# Tuning a minibinder against nucleoside 2-deoxyribosyltransferase

The surface this binder covers on nucleoside 2-deoxyribosyltransferase is a largely nonpolar helical face near the N-terminus, bordered by loops that mix charged and aromatic side chains. The binder is an 89-residue minibinder with three helices. All structures and outcomes here come from a structural model, so treat them as plausible predictions that no experiment has checked.

Target sequence: MQTYLASPLGFSEAGRYAYYHLIIPALEKAGLDIIDPWHLTDGKLISEAMEMPPGIERTTRWQEINAIIGQNNRQGIEACQFMIAILDGCDLDSGTAAEVGYAAAIGKTVWGYRGDFRQCRDNEGSVVNLQVEYFIKYSGGAVVSNLEELVTQVKRFVGN

Starting binder: GRDRAARLILDAISRYMDRRAERDGDPDLAAKAAEYRAYARENLDHFLEIFEEMLAGTDGTDDEIDEALYYIVQFVRYEYNEAVEEAAQ

Co-folded model of the target and the binder:
């Protein structure tokens, strides 16, 4: 079952390690085929742009590459059967929040995972930002607080 | 050093489970914390390697260390629960 994994974990060394060595393996063991946005864009595009000297040409090329990344991520969300969103952090990642909103709007079920106990909600009664939480619930999913429960809920959703 | 990293990991497990117990109002999580610490001690070289890999290429700031410790706790919990489930088969 193809699952788009919306996540900010690619931004840090510890996050990347946990993403590829704990989270993705656990979800794949549960029977999911992960659409990983951190690998949807050809790395050659990025490495070639990184080799360009500083200047307007490089900036223009990055604007083009950013649009390609955005399009690839959009297409990945549209192709998935459902989304899992990693909601860890002191602040909810804006890219992840935008992807949740988009997925819910096009009728994809979204499951949220937040193991982080630091508060990032803006209103009492919510786990994360109230609007992101609403879209997750509206989509038919929920926010869960640990990886074992995430796997259990995903297996239930997928298997029946 | 190694001894300091081990202490940081074991303390992080305790802090995480204490915060979960307080949040959930569930005193049985203290017993669970002990199980996770025992598992971490039995497999300490493994979790120290993971901790080192997570910090490789970083500046080792307090925030980076705290993030790595958070994920180490998740590794410990997940692997322990998998081992328990596997043994129950």
């Amino acid at each position: 079952m193809q699952t788009y994994l919306a996540s900010p974990l690619g931004f840090s060394e510890a996050g990347r390690y946990a993403y590829y060595h704990l989270i993705i393996p656990a979800l794949e063991k549960a029977g999911l085929d992960i659409i990983d946005p951190w690998h949807l864009t050809d790395g050659k595009l990025i490495s070639e742009a990184m080799e360009m000297p500083p200047g307007i040409e490089r900036t223009t090329r990055w604007q083009e590459i950013n649009a390609i990344i955005g399009q690839n991520n959009r297409q990945g969300i549209e192709a998935c059967q459902f989304m899992i969103a990693i909601l860890d952090g002191c602040d909810l990642d804006s890219g992840t929040a935008a992807e949740v909103g988009y997925a819910a709007a096009i009728g994809k079920t979204v499951w949220g995972y937040r193991g982080d106990f630091r508060q990032c909600r803006d209103n009492e009664g919510s786990v994360v930002n109230l609007q992101v939480e609403y879209f997750i619930k509206y989509s038919g999913g929920a926010v869960v607080s640990n990886l074992e429960e995430l796997v259990t809920q995903v297996k239930r959703f997928v298997g029946n | 050093g190694r001894d300091r990293a081990a202490r940081l990991i074991l303390d992080a497990i305790s802090r995480y489970m204490d915060r979960r117990a307080e949040r959930d109002g569930d005193p049985d999580l203290a017993a669970k914390a002990a199980e996770y610490r025992a598992y971490a001690r039995e497999n300490l070289d493994h979790f120290l390697e993971i901790f080192e890999e997570m910090l490789a290429g970083t500046d080792g700031t307090d925030d980076e260390i705290d993030e790595a410790l958070y994920y180490i706790v998740q590794f410990v919990r997940y692997e322990y629960n998998e081992a328990v489930e596997e043994a129950a088969q």

At the start, binder helices 2 and 3 lie against the target helix running through Ala14, Tyr17 and Leu22, while binder helix 1 meets the target loop around Phe117. Each step mutates the binder and is compared with the running best.

## Step 1: F75Q

F75Q is predicted to weaken binding sharply. Binder Phe75, in helix 3, rests against target Tyr17, Ala18, His21 and Leu22, whereas glutamine keeps only Leu22. A flexible polar amide is probably a poor substitute for a broad ring on this mostly nonpolar patch.

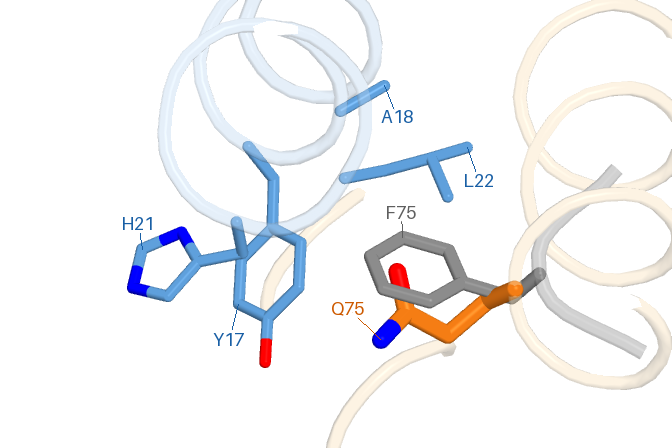
F75Q beside target Tyr17, Ala18, His21 and Leu22, with the old side chain in gray, the new one in orange and target residues in blue. Dashes in these pictures mark polar contacts in a single prediction; some don't hold up in repeat predictions, and the text doesn't count them.

## Step 2: Y16I

Y16I ranks about level with the running best. In helix 1, binder Tyr16 touches target Phe117 and hydrogen-bonds to the backbone of target Gly115. Isoleucine preserves the nonpolar contact but has no hydroxyl. Binder Arg20 and Tyr70 now bond to Gly115, which may compensate. Tyr16 stays.

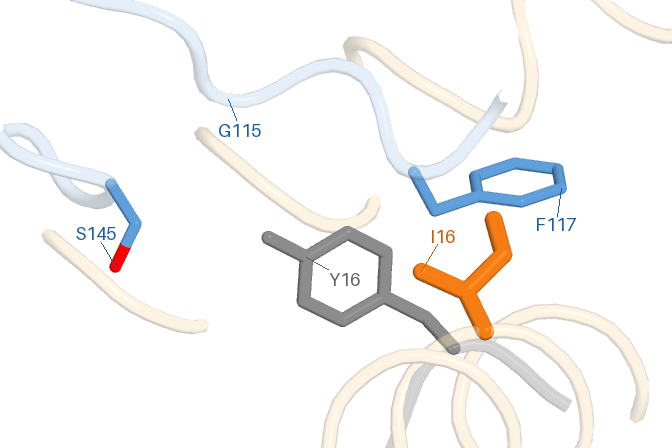
Y16I with target Gly115, Phe117 and Ser145.

## Step 3: R20Y/Y71V/R77Q

R20Y/Y71V/R77Q is expected to leave affinity roughly unchanged. In helix 3, binder Tyr71 covers target Leu9, Ala14, Gly15 and Ala18, while the smaller valine reaches only the two alanines. In helix 1, Tyr20 replaces a marginal arginine and takes over Tyr16's bond to the target Gly115 backbone. Binder position 77 only grazes the target either way. Gains and losses may cancel, and the set is dropped.

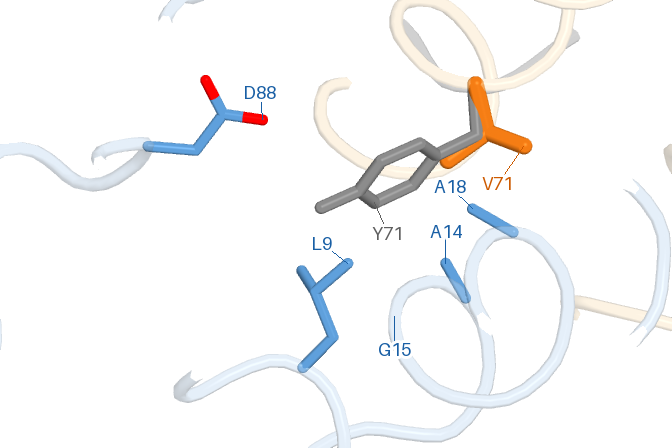
Y71V with target Leu9, Ala14, Gly15, Ala18 and Asp88.

## Step 4: R20N/I50W/E82H

R20N/I50W/E82H ranks far lower. Binder Asn20 remains peripheral, and His82 in helix 3 gives up glutamate's salt bridge to target Lys29. In helix 2, Trp50 contacts target Tyr17 as isoleucine did, but binder Phe75 loses its hold on that tyrosine. The bulky indole may crowd the site, though the three effects cannot be separated.

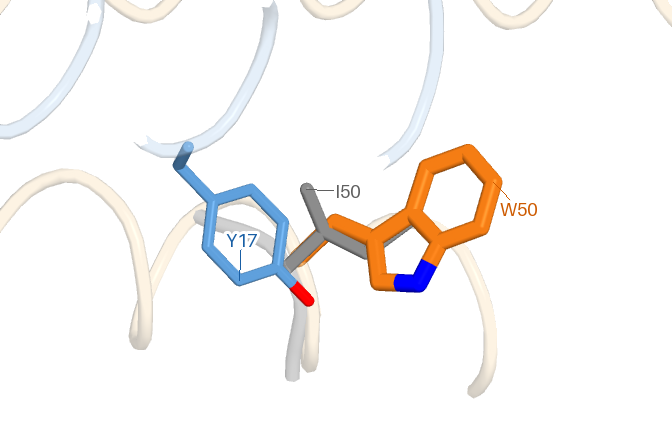
I50W next to target Tyr17.

## Step 5: F75S

F75S is expected to reduce affinity greatly. Serine hardly reaches target Leu22 and leaves the rest of the ring's patch uncovered. New hydrogen bonds from binder Tyr70 and Tyr71 evidently do not make up for it. As with glutamine, lost nonpolar packing is the likely cause.

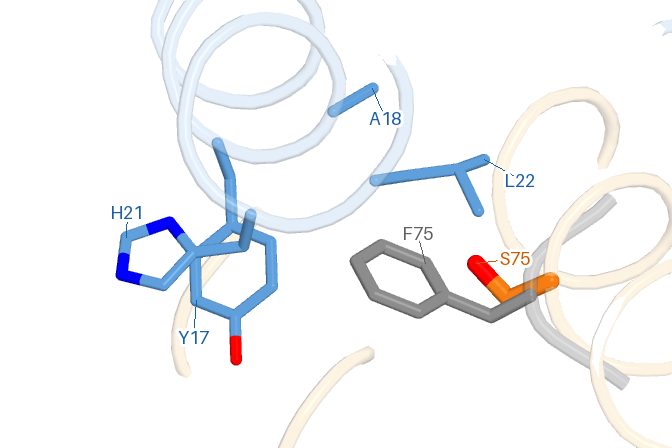
F75S with target Tyr17, Ala18, His21 and Leu22.

## Step 6: M54H

M54H is expected to hurt badly. Binder Met54, in helix 2, lies against target Ala14 and Tyr17. Histidine still touches both, but neighboring binder Ile50 loses contact with Tyr17. Methionine's flexible, nonpolar chain may fit this spot in a way that a rigid polar ring cannot.

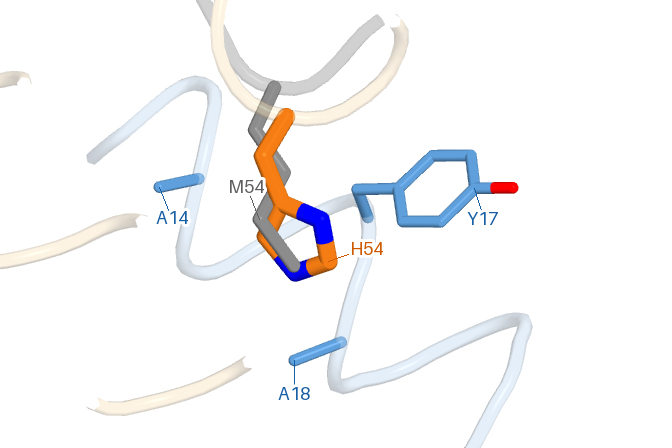
M54H with target Ala14, Tyr17 and Ala18.

## Step 7: R19A

R19A makes essentially no difference to predicted binding. Binder Arg19 in helix 1 leans on target Phe117, and alanine does too. The long charged end of arginine therefore seems to add little. The running best keeps Arg19.

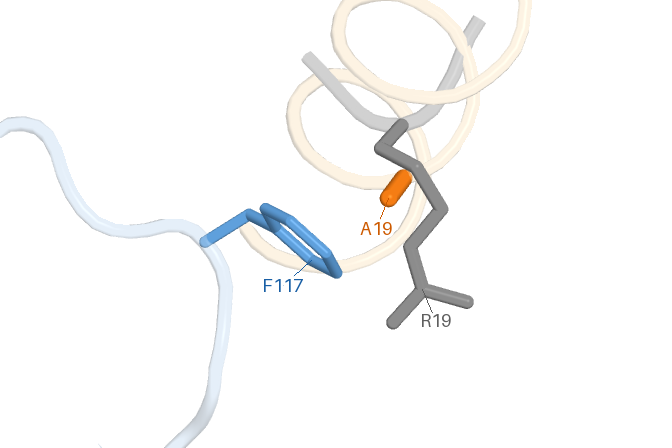
R19A beside target Phe117.

## Step 8: A56M

A56M is predicted to strengthen binding and becomes the running best. Binder position 56, in the loop after helix 2, only brushes target Glu13, whether as alanine or methionine. The contacts do not explain the gain. An effect on the loop's shape is possible, but that is a guess.

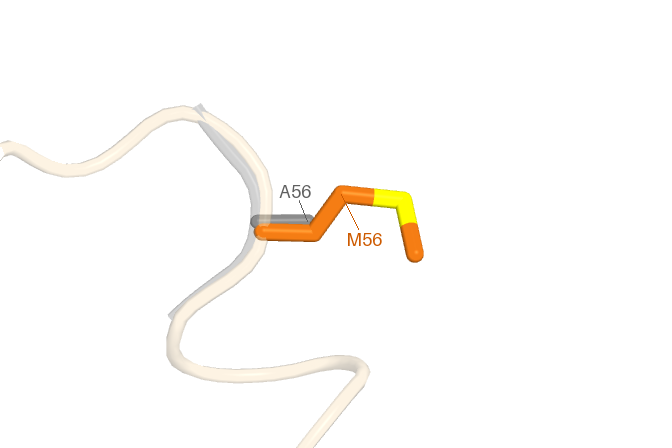
A56M, with no target residue near enough to be drawn.

## Step 9: F75D

With Met56 carried forward, F75D ranks far lower. Of the ring's target partners, aspartate retains only Leu22, and binder Glu86 loses a salt bridge it makes to target Lys29 in the running best. Placing a carboxylate on a nonpolar patch is probably costly, but the neutral replacements also fared poorly, so losing the ring is the common explanation.

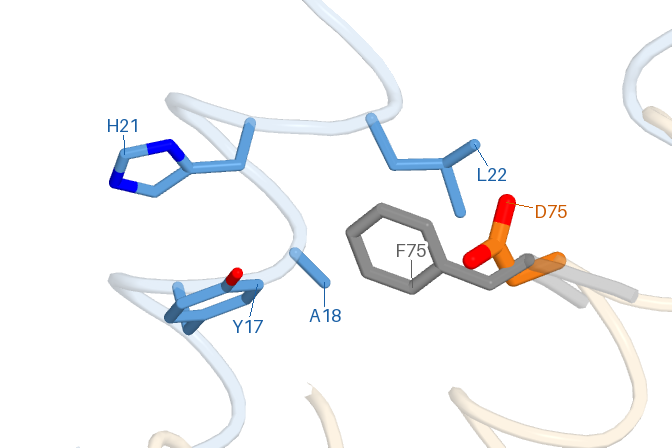
F75D with target Tyr17, Ala18, His21 and Leu22.

## Step 10: R23M/E67Y/E82N

R23M/E67Y/E82N is expected neither to help nor to hurt. Binder Met23, in helix 1, settles on target Phe117, which arginine only skimmed. In helix 3, Tyr67 trades glutamate's hydrogen bond to target Ser12 and contact with Ala14 for packing against Arg118. Binder Asn82 loses the salt bridge to target Lys29. These polar links appear replaceable, at least alongside new packing, but the set is not kept.

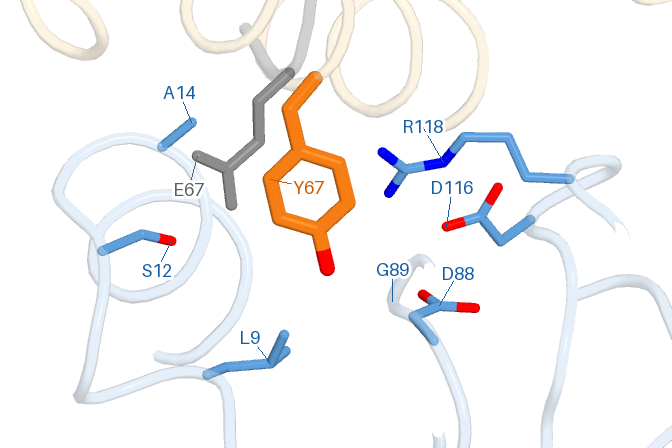
E67Y with target residues including Ser12, Ala14, Asp88 and Arg118.

## Step 11: M54L/E67Y/E82H

M54L/E67Y/E82H is predicted to weaken binding greatly. Binder Leu54 keeps target Tyr17 but no longer reaches Ala14. Binder Tyr67 now hydrogen-bonds to target Asp88 and touches Asp116 and Arg118, while binder His82 meets target Lys29 through a hydrogen bond instead of a salt bridge.

Since E67Y was tolerated in step 10, and histidine alone at position 54 ranked far lower, the branched leucine is a reasonable suspect. However, E82H also appeared in the low-ranking step 4, so the cause remains open.

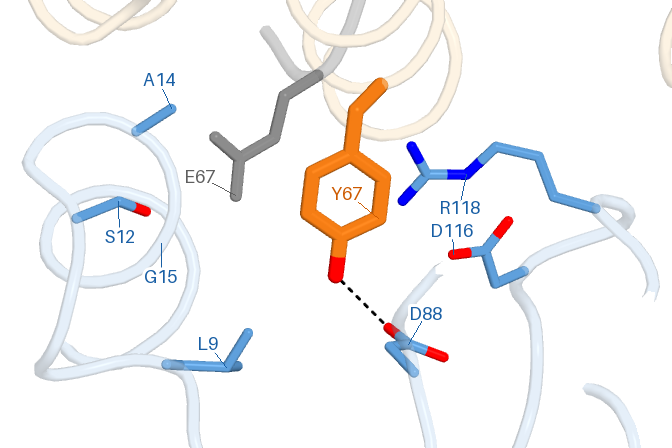
E67Y with target residues including Ser12, Asp88, Asp116 and Arg118.

## Step 12: D18E/R37K/Q74L

D18E/R37K/Q74L is expected to reduce affinity. Binder positions 18 (helix 1) and 37 (helix 2) make no lasting target contact before or after. In helix 3, Gln74 only grazes target Leu22 and Tyr113, whereas leucine packs against Leu22 and Leu147. That looks attractive, and apart from the lost bridge between binder Glu86 and target Lys29, the contacts offer little reason for the drop.

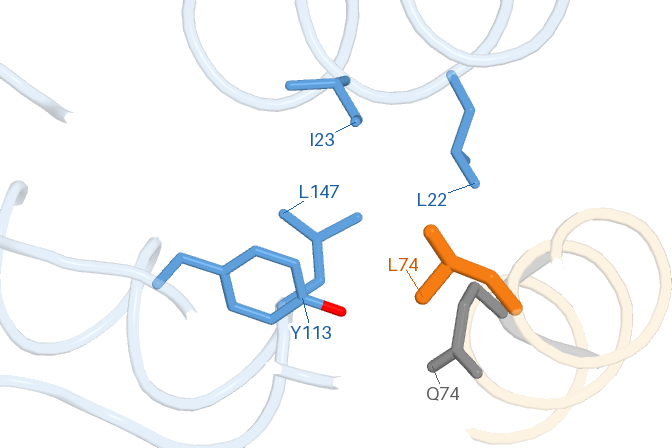
Q74L with target Leu22, Ile23, Tyr113 and Leu147.

## Step 13: R23W/E53D/E67R

R23W/E53D/E67R ranks much lower. Binder Trp23 spreads over target Phe117, Arg118 and Gln119, and Asp53 in helix 2 adds a hydrogen bond to its existing contact with target Tyr17. Binder Arg67 touches target Ser12 but loses glutamate's hydrogen bond.

Elsewhere, binder Arg20 and Glu86 lose their links to target Ser145 and Lys29, and binder Glu85 comes close to target Glu148, a like charge. These shifts may outweigh the added packing, but no single mutation can be blamed.

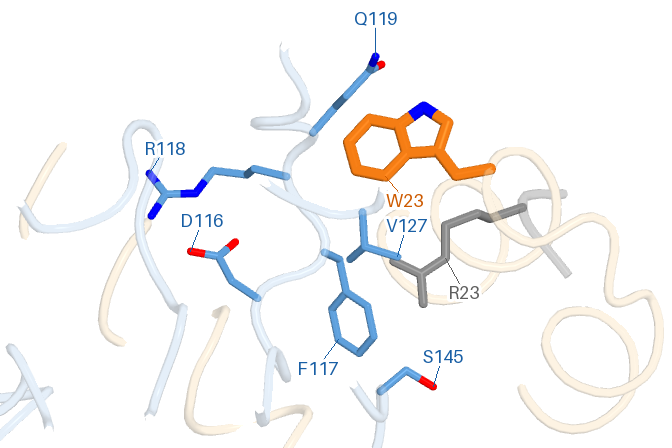
R23W with target residues including Phe117, Arg118 and Gln119.

## Step 14: A40V/Y70A/Y71F

A40V/Y70A/Y71F is expected to enhance affinity, and all three mutations join the running best. Binder position 40, in helix 2, stays away from the target. Binder Phe71 covers target Leu9, Ala14, Gly15 and Ala18 just as tyrosine did, so that packing needs no hydroxyl.

Next to it in helix 3, Ala70 abandons tyrosine's contacts with target Asp88, Gly115 and Asp116 and touches Arg118 instead. Binder Asp66 gains a salt bridge to target Arg118, binder Arg15 meets target Phe117, and binder Met54 forms a backbone hydrogen bond with target Ala14. Removing the bulky Tyr70 may let the binder settle differently, but the credit belongs to the trio.

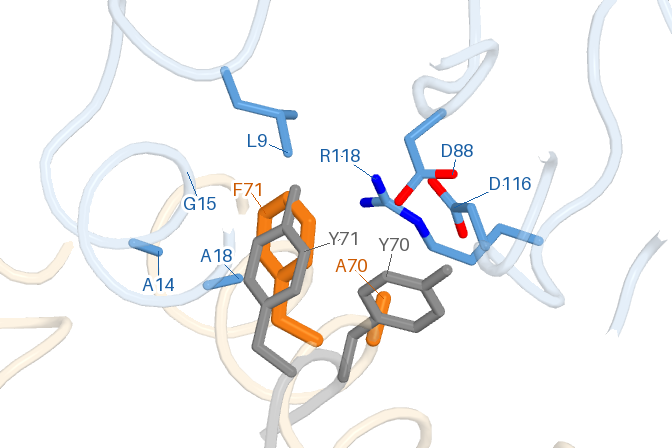
Y71F and Y70A with target residues including Leu9, Ala14, Ala18, Asp88 and Arg118.

## Step 15: R19K

R19K ranks about the same. By now binder Arg19 only skims target Phe117, Arg118 and Gln119, and lysine is similarly marginal while keeping the charge. As with alanine earlier, the position seems permissive. Arg19 stays.

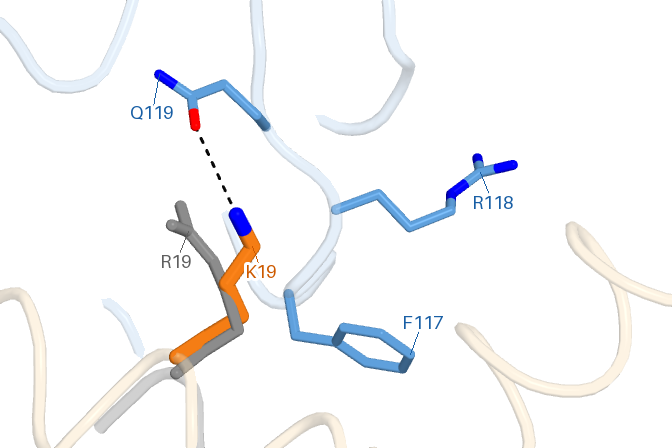
R19K with target Phe117, Arg118 and Gln119.

## The resulting design

The best design overall comes from step 14 and carries A40V/A56M/Y70A/Y71F. It ranks far higher than the starting binder, and its interface is predicted with confidence.

Final binder: GRDRAARLILDAISRYMDRRAERDGDPDLAAKAAEYRAYVRENLDHFLEIFEEMLMGTDGTDDEIDEALAFIVQFVRYEYNEAVEEAAQ

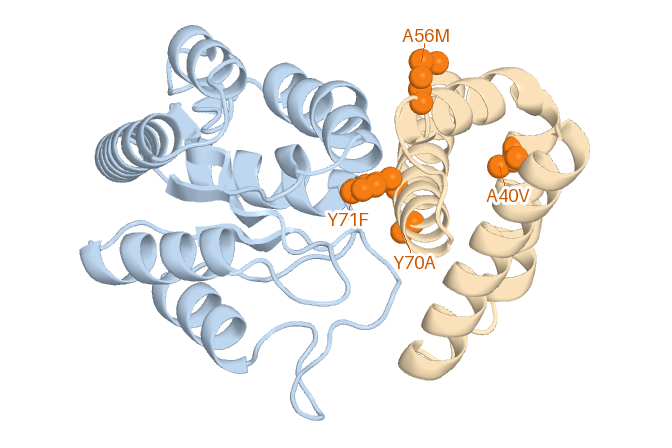
The final complex, with the target in pale blue, the binder in pale orange and side chains that differ from the start as orange spheres.

## What this target wants from a binder

The predictions favor close nonpolar coverage of the target helix. The clearest preferences are an aromatic ring at binder position 75, over target Tyr17, Ala18, His21 and Leu22, and methionine at 54, against target Ala14 and Tyr17. Binder Ile50, Phe71 and Tyr78 extend this coverage, although valine at 71 was tolerated in combination.

Toward the target loops, the favored design pairs a small binder Ala70 with an acidic Asp66 at target Arg118. Binder Gln74 hydrogen-bonds to target Asp88 and Tyr113, while binder Arg15, Tyr16 and Val73 meet target Phe117. Binder Met56 is favored for unclear reasons, position 19 is forgiving, and the polar links from Glu67 and Glu82 appear negotiable.

The models argue against polar or charged replacements at binder position 75 and histidine at 54, and suggest caution with leucine at 54, tryptophan at 50 and histidine at 82. Extra contacts around the rim are not by themselves a sign of stronger predicted binding.